Scientist: The target is a Holliday junction resolvase from the Bacteroidota/Chlorobiota group: MSEHRLQNAIYQFFHGKRHPITIPNCGACGVGKADLLSVTKAHLVHEVEIKHTVADFHRDFEEKTYKHHALANQKGYRTANYFWFGVPEDLIEPDDVPDYAGLLYVNEAGGVDEIISAPRIHSKKLRERDRAYIERGLTLRYWNTRLT

The starting nanobody, numbered sequentially along its chain, is: EVQLQASGGGFVQPGGSLRLSCAASGYNFSNYAMGWFRQAPGKEREFVSAISGSRSGSTYYADSVKGRFTISRDNSKNTVYLQMNSLRAEDTATYYCAPGLGGVTVRSVRLVIYWGQGTQVTVSS

The predicted pose of the binder on its target:
């Protein structure tokens, strides 16, 4: 299953939760480049890390060590309020998911199952300037596609 | 600063029992998996047992210790335990505890990023 199909399915999951903003491949909000970033009406940020293989899942902890330690220690600086792994159904056993992370399974039909609910890592709300930056970025992406 | 203090080792006869403890500090203990590893002289350090963080409490064992060793944790004391029963001469080693970010990372020596001082277990007649 492609990253694009996983992103599309998980977008629909967050859309169903009425999140006003959900963006693929977003580098805003100080979280680094997220595979999917979603913002709630209450200005809380969900980040989804998408993995296609078990090897990529393992490699994430090696390559993003600092990020995962910040998440584990519940440091609010430069981390999302909620963190998820999004994977094809059954790719990752629930018991292998760190305690700070949620788990979403995407089936072949594009349905999403919330296997583990992501805990709230911290309560700091997204700043207005970060939200404005996201909104500007969305406008630019829309017009770039439309103009081409 | 991460600190890991393993204790409870000693000399024991074959068939005997020991209980190891590992007290941890300097990080959010309950969000980390914890593992036990061992190293005999002249051998590579190897995985023994692991327990996941507070959410699931899942336990894992190397085949060589299954049914004889039991891992547990007490998050109120930031401590992980290894109950070792039916000890054999081949269990003789220095035992180390280590944190991991999830069950996968704590079961691999290569992925361990913090090592404490070990405690010696010697099983002999």
């Amino acid at each position: 299953m492609s990253e694009h199909r996983l992103q599309n399915a998980i977008y629909q999951f967050f859309h169903g939760k009425r999140h006003p903003i959900t963006i693929p491949n977003c580098g805003a909000c100080g979280v680094g480049k997220a595979d999917l970033l979603s913002v709630t009406k209450a200005h809380l940020v969900h980040e989804v890390e998408i993995k296609h293989t078990v090897a990529d899942f393992h490699r994430d902890f090696e390559e993003k060590t600092y990020k995962h330690h910040a998440l584990a220690n519940q440091k609010g600086y430069r981390t999302a309020n909620y963190f998820w792994f999004g994977v094809p159904e059954d790719l990752i056993e629930p018991d292998d998911v760190p305690d700070y992370a949620g788990l979403l399974y995407v089936n072949e039909a594009g349905g999403v199952d919330e296997i583990i609910s992501a805990p709230r890592i911290h309560s700091k709300k997204l700043r207005e300037r970060d939200r404005a930056y996201i909104e500007r970025g969305l406008t630019l992406r829309y017009w770039n596609t439309r103009l081409t | 600063e991460v600190q890991l203090q393993a204790s409870g080792g000693g000399f024991v006869q074959p068939g005997g029992s020991l209980r190891l403890s590992c007290a941890a500090s300097g990080y959010n203990f309950s969000n980390y998996a914890m593992g036990w590893f061992r190293q005999a002289p002249g051998k590579e350090r190897e995985f023994v047992s692991a327990i996941s963080g507070s959410r699931s409490g899942s336990t894992y064992y190397a085949d060589s210790v299954k049914g004889r060793f039991t891992i547990s944790r007490d998050n109120s004391k930031n401590t992980v335990y290894l109950q070792m029963n039916s000890l054999r001469a081949e269990d003789t080693a220095t035992y180390y505890c280590a944190p991991g970010l999830g069950g996968v990372t704590v079961r691999s020596v290569r992925l361990v990023i913090y090592w404490g001082q070990g405690t010696q277990v010697t099983v002999s007649s």

Colleague: All structures and binding effects here are computed rather than measured, so they may be mistaken.

Scientist: Following G103->S in the binder's CDR3, how does binding compare with the starting design?

Colleague: It is predicted to be worse. The glycine only grazes target D95 and D96, and with serine the binder has no reliable placement. The loop may need glycine's small size or flexibility. The starting design remains the current lead.

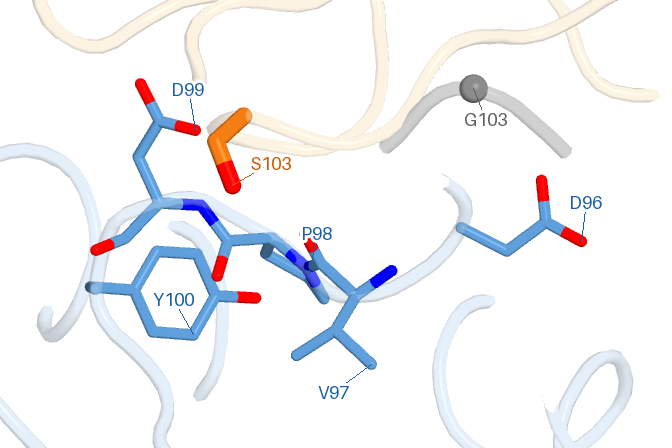
G103->S is overlaid on the earlier pose near target D96 to Y100, with the old side chain gray, the new one orange and target residues blue. Dashes in these pictures mark polar contacts in a single prediction; the text follows the consensus of the predictions, so the two can differ.

Scientist: Does Y32->F in CDR1 strengthen binding?

Colleague: No, predicted binding gets weaker. The tyrosine hydrogen-bonds to target H69 and N73 and rests against H69 and A72. Phenylalanine lacks only the hydroxyl, yet the mutant finds no convincing pose, which suggests that this polar group matters.

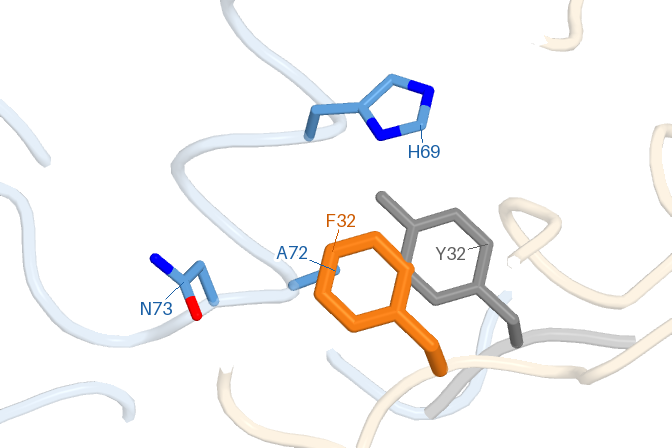
Y32->F is shown beside target H69, A72 and N73.

Scientist: Does G100->V in CDR3 improve recognition of the target?

Colleague: Yes, predicted recognition improves greatly, and this becomes the current lead. Neither residue keeps in contact with the target, so valine probably acts indirectly, perhaps by restricting the loop's shape. The backbone of binder G53 gains a hydrogen bond to target D99, binder G103 pairs backbone to backbone with target D96, and binder L101 reaches target T65. Some packing by binder S58, V104 and T105 is lost.

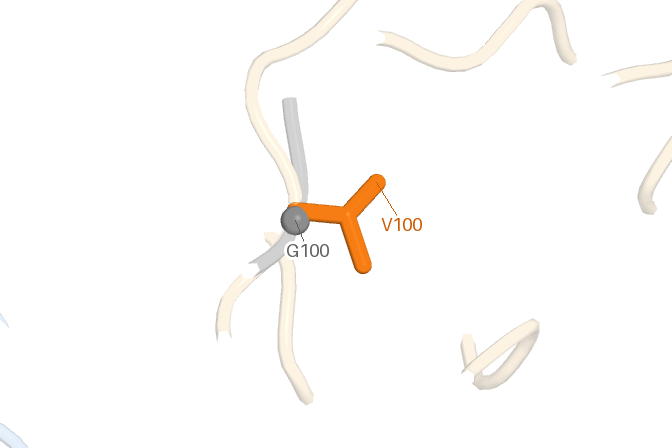
G100->V is shown with no target residue close enough to draw.

Scientist: What happens to binding with L101->F, next along CDR3?

Colleague: It likely drops sharply. The leucine lies against target F61, T65 and H69 on a helical surface. Phenylalanine keeps these and adds target H68 and Y100, but binder G103 and V104 lose their backbone hydrogen bonds to target D96 and D95. The bulkier ring seems to gain its contacts by displacing the neighbouring loop.

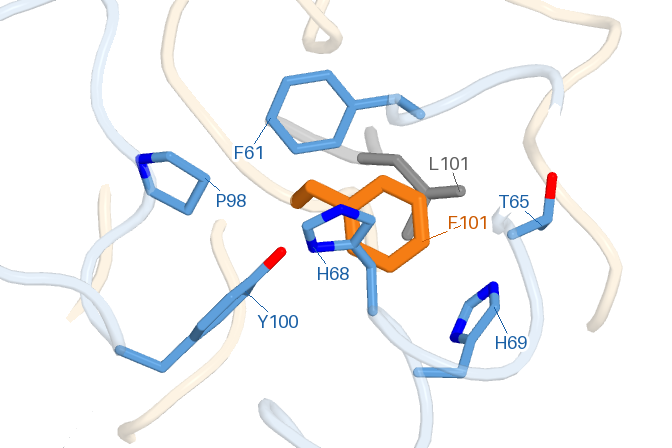
L101->F is shown among target F61, T65, H68, H69 and Y100.

Scientist: I'm deciding whether to order L101->K. Does it bind better or worse than the current lead?

Colleague: Far worse, by prediction. No dependable pose emerges. Lysine would put a charge where leucine covers target F61, T65 and H69, and burying that charge is probably costly.

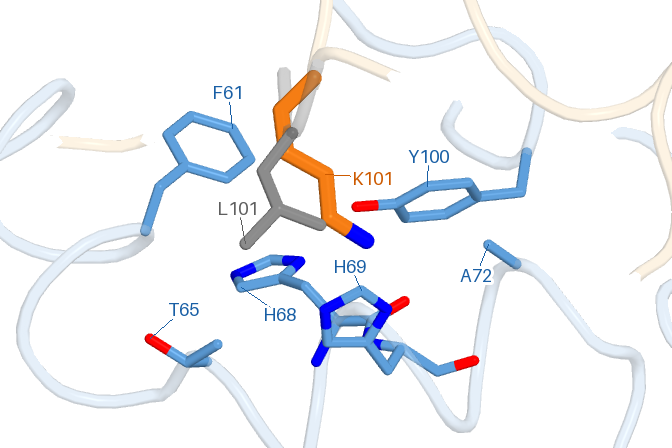
L101->K is overlaid on the earlier pose near target F61, T65, H68 and H69.

Scientist: Following Y114->R at the end of CDR3, how does the binder compare with the current lead?

Colleague: It is expected to bind worse. The tyrosine leans on target H69, whereas arginine makes no lasting contact. An aromatic ring plausibly suits that histidine better than a flexible, charged chain.

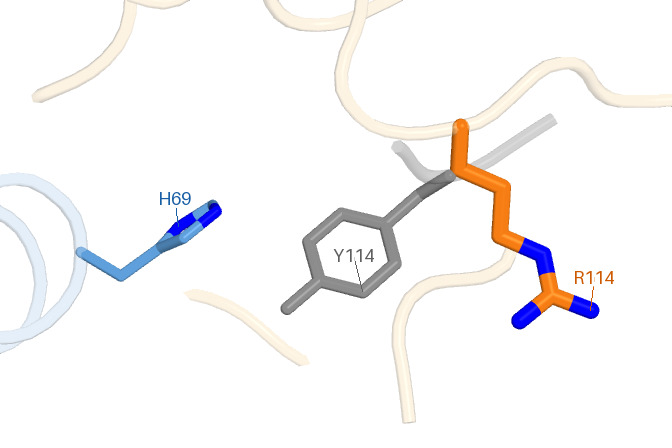
Y114->R is shown with target H69.

Scientist: Does T105->I in CDR3 strengthen binding?

Colleague: No, computed binding is much weaker. The threonine touches target D95 and hydrogen-bonds to D96. Isoleucine, with no hydroxyl, meets target H58 instead, and the backbone bonds from binder G103 and V104 to those aspartates disappear. A small polar residue may help hold the loop against this acidic patch.

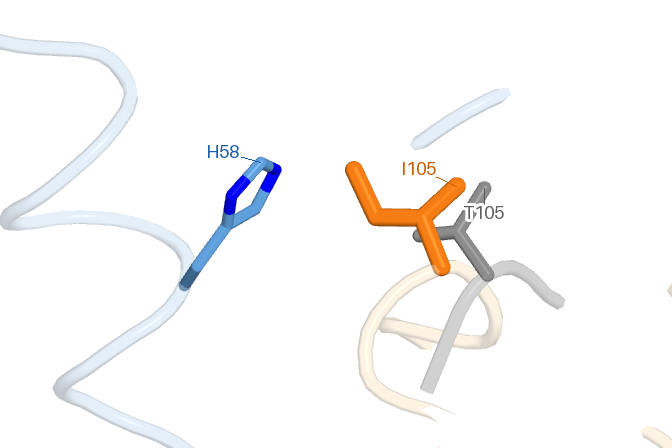
T105->I is shown near target H58, with the old binder overlaid on the new pose.

Scientist: Does G103->V confer better recognition?

Colleague: No, modelled recognition worsens. In the current lead, this glycine shares a backbone hydrogen bond with target D96. Valine merely presses against D96, and binder V104 loses its backbone bond to target D95. Together with the serine mutant, this suggests the close backbone approach tolerates a side chain poorly.

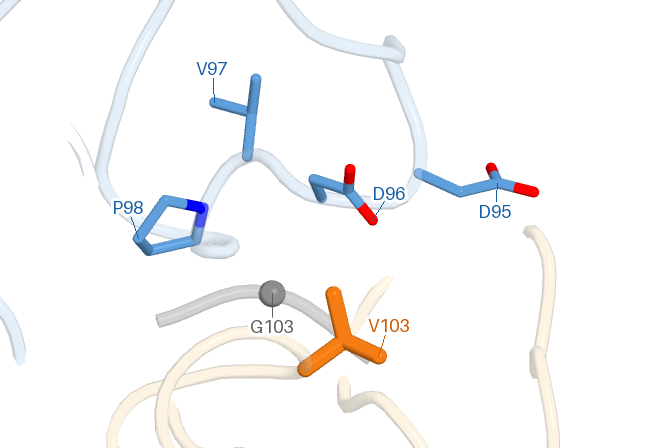
G103->V is shown beside target D95, D96, V97 and P98.

Scientist: What happens to binding in the CDR2 mutant G53->L?

Colleague: It likely goes down. The glycine's backbone hydrogen-bonds to target D99, which leucine only brushes. Binder R55 also loses touch with target I116, and new CDR1 contacts apparently don't compensate. Added bulk may keep the backbone away from the aspartate.

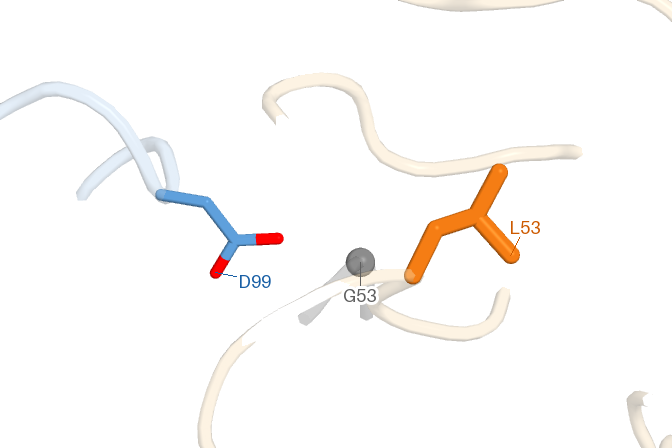
G53->L is shown with target D99.

Scientist: Suppose I order G102->K in CDR3. Should I expect better or worse binding?

Colleague: Expect it to be much worse. The glycine sits just within reach of target F61, D96 and P98. Lysine settles against P98, but binder L101 loses target T65, and binder V104 loses its packing and backbone bond with target D95. Accommodating a long side chain probably distorts the loop.

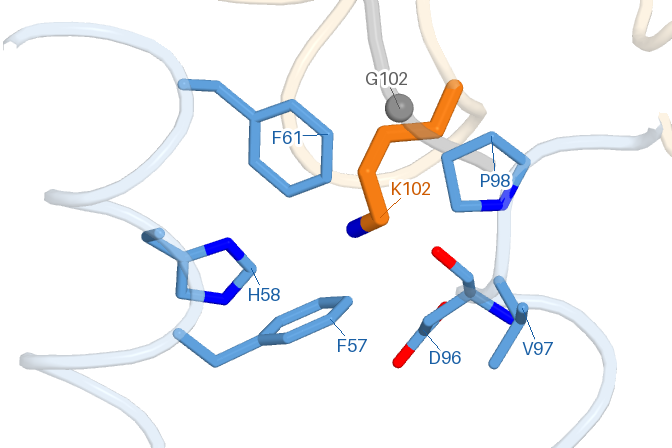
G102->K is shown among target F57, H58, F61, D96 and P98.

Scientist: How does Y114->D compare with the current lead?

Colleague: It is predicted to bind worse. Aspartate gives up the tyrosine's contact with target H69, and binder L111 comes off target F61. Since both charges fare worse here, the missing ring is the likelier cause.

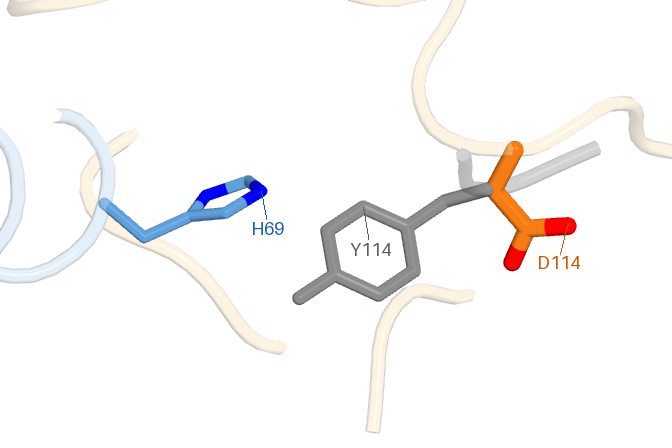
Y114->D is shown with target H69.

Scientist: Does R55->Y in CDR2 strengthen binding?

Colleague: No, modelled binding weakens. The arginine hydrogen-bonds to the target backbone at V97, P98, D99 and A101 and lies against D99 and I116. Tyrosine holds no stable contact, presumably because it cannot match arginine's flexible reach and multiple hydrogen-bond donors.

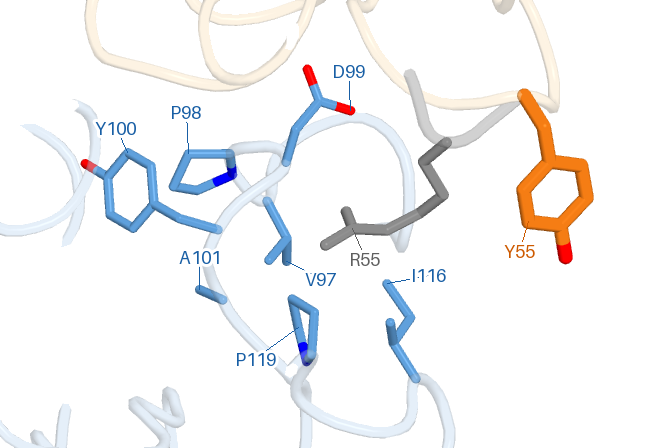
R55->Y is shown with target V97 to A101 and I116.

Scientist: Does L101->N improve recognition?

Colleague: No, predicted recognition is far poorer. Of leucine's partners, target F61, T65 and H69, asparagine retains only F61. With phenylalanine and lysine also faring badly, the site appears to want both leucine's shape and its hydrophobicity.

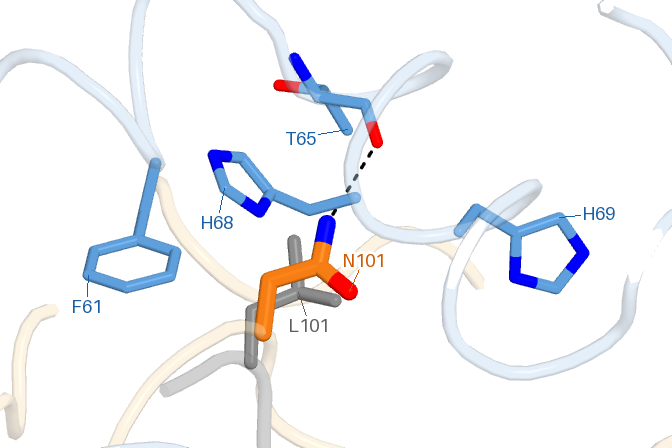
L101->N is shown among target F61, T65, H68 and H69.

Scientist: What happens to binding with G53->E?

Colleague: It likely falls steeply. Glycine offers its backbone to target D99, while the glutamate mutant cannot be placed with confidence. Glutamate adds bulk, as leucine does, and may also repel the aspartate, which would explain the larger penalty.

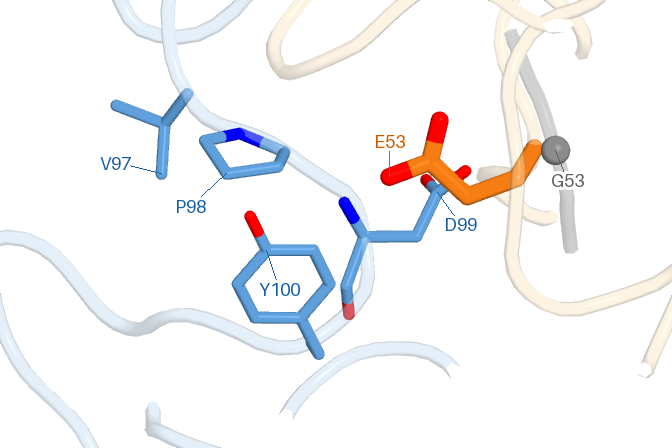
G53->E is overlaid on the earlier pose near target V97, P98, D99 and Y100.

Scientist: I'm considering ordering S52->P in CDR2. Is it better or worse than the current lead?

Colleague: Neither, predicted binding is about the same. Both residues only skim target D99. Binder R55 trades a hydrogen bond to the target backbone at D99 for one at P94, and binder S58 gains one to target D95. The position seems to tolerate proline, but the swap isn't carried forward.

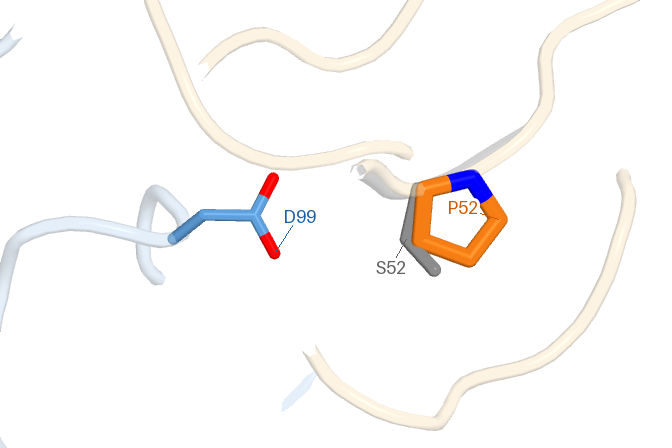
S52->P is shown with target D99.

Scientist: Following S108->D in CDR3, how does the binder compare with the current lead?

Colleague: It is predicted to bind better and becomes the current lead. The local contacts don't explain why: serine has no persistent partner, and aspartate sits near the like charge of target E62. Elsewhere, binder S56 gains a hydrogen bond to target D99. Binder Y32 gains one to the backbone of target H69 and trades its bond to N73 for packing, while binder N31 lets go of target A72. The benefit may be indirect.

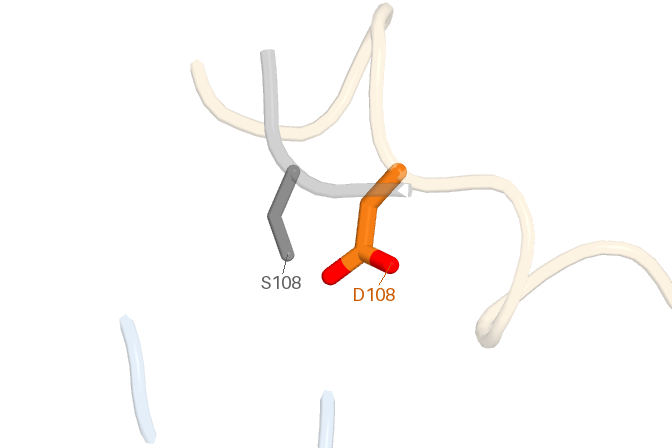
S108->D is shown with no target residue close enough to draw.

Scientist: Does Y32->N strengthen binding?

Colleague: No, computed binding gets weaker. The tyrosine hydrogen-bonds to target H69 and spreads across H69, A72 and N73. The shorter asparagine reaches only A72, touching it and bonding to its backbone, and binder R55 and S56 each lose a hydrogen bond to target D99. Alongside the phenylalanine mutant, this suggests that both ring and hydroxyl count.

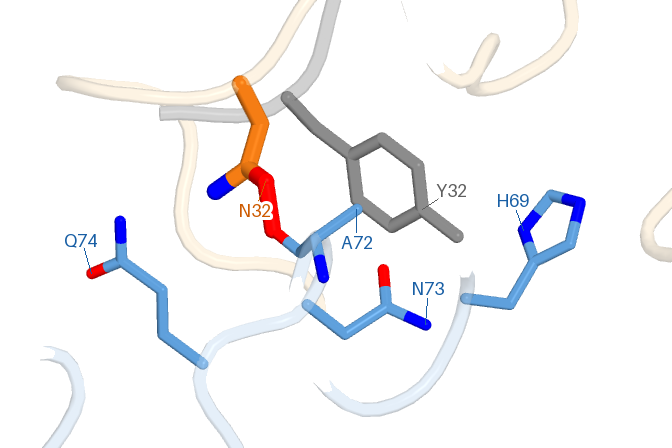
Y32->N is shown beside target H69, A72, N73 and Q74.

Scientist: Which design comes out best overall?

Colleague: It is G100->V + S108->D, predicted to bind far better than the start, with a confidently modelled interface: EVQLQASGGGFVQPGGSLRLSCAASGYNFSNYAMGWFRQAPGKEREFVSAISGSRSGSTYYADSVKGRFTISRDNSKNTVYLQMNSLRAEDTATYYCAPVLGGVTVRDVRLVIYWGQGTQVTVSS

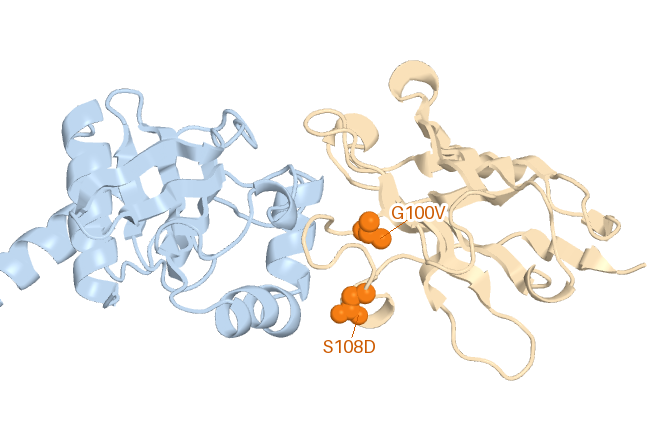
The whole complex is shown with the target pale blue, the binder pale orange and the side chains from G100->V + S108->D as orange spheres.

Scientist: So what does this target want from a binder?

Colleague: The predictions favor engaging two neighbouring surfaces. On the target's helical face, from F57 to N73, they favor leucine at binder position 101, against target F61, H68 and H69, and tyrosine at binder position 32 for both packing and hydrogen bonds. Binder V104, L111 and I113 extend the hydrophobic cover, and binder R110 forms a salt bridge with target E62, though no swap tests those.

Along the target's acidic stretch from D95 to D99, they favor a close backbone approach and hydrogen bonds. In the binder, that means arginine at 55 and glycine at 53, 102 and 103. They also favor keeping binder T105 and Y114, and adopting V100 and D108, which seem to help indirectly.

They disfavor adding side chains at those glycines, especially an acid beside target D99, replacing binder L101 with something aromatic, charged or polar, and gaining extra packing at the expense of CDR3's backbone hydrogen bonds.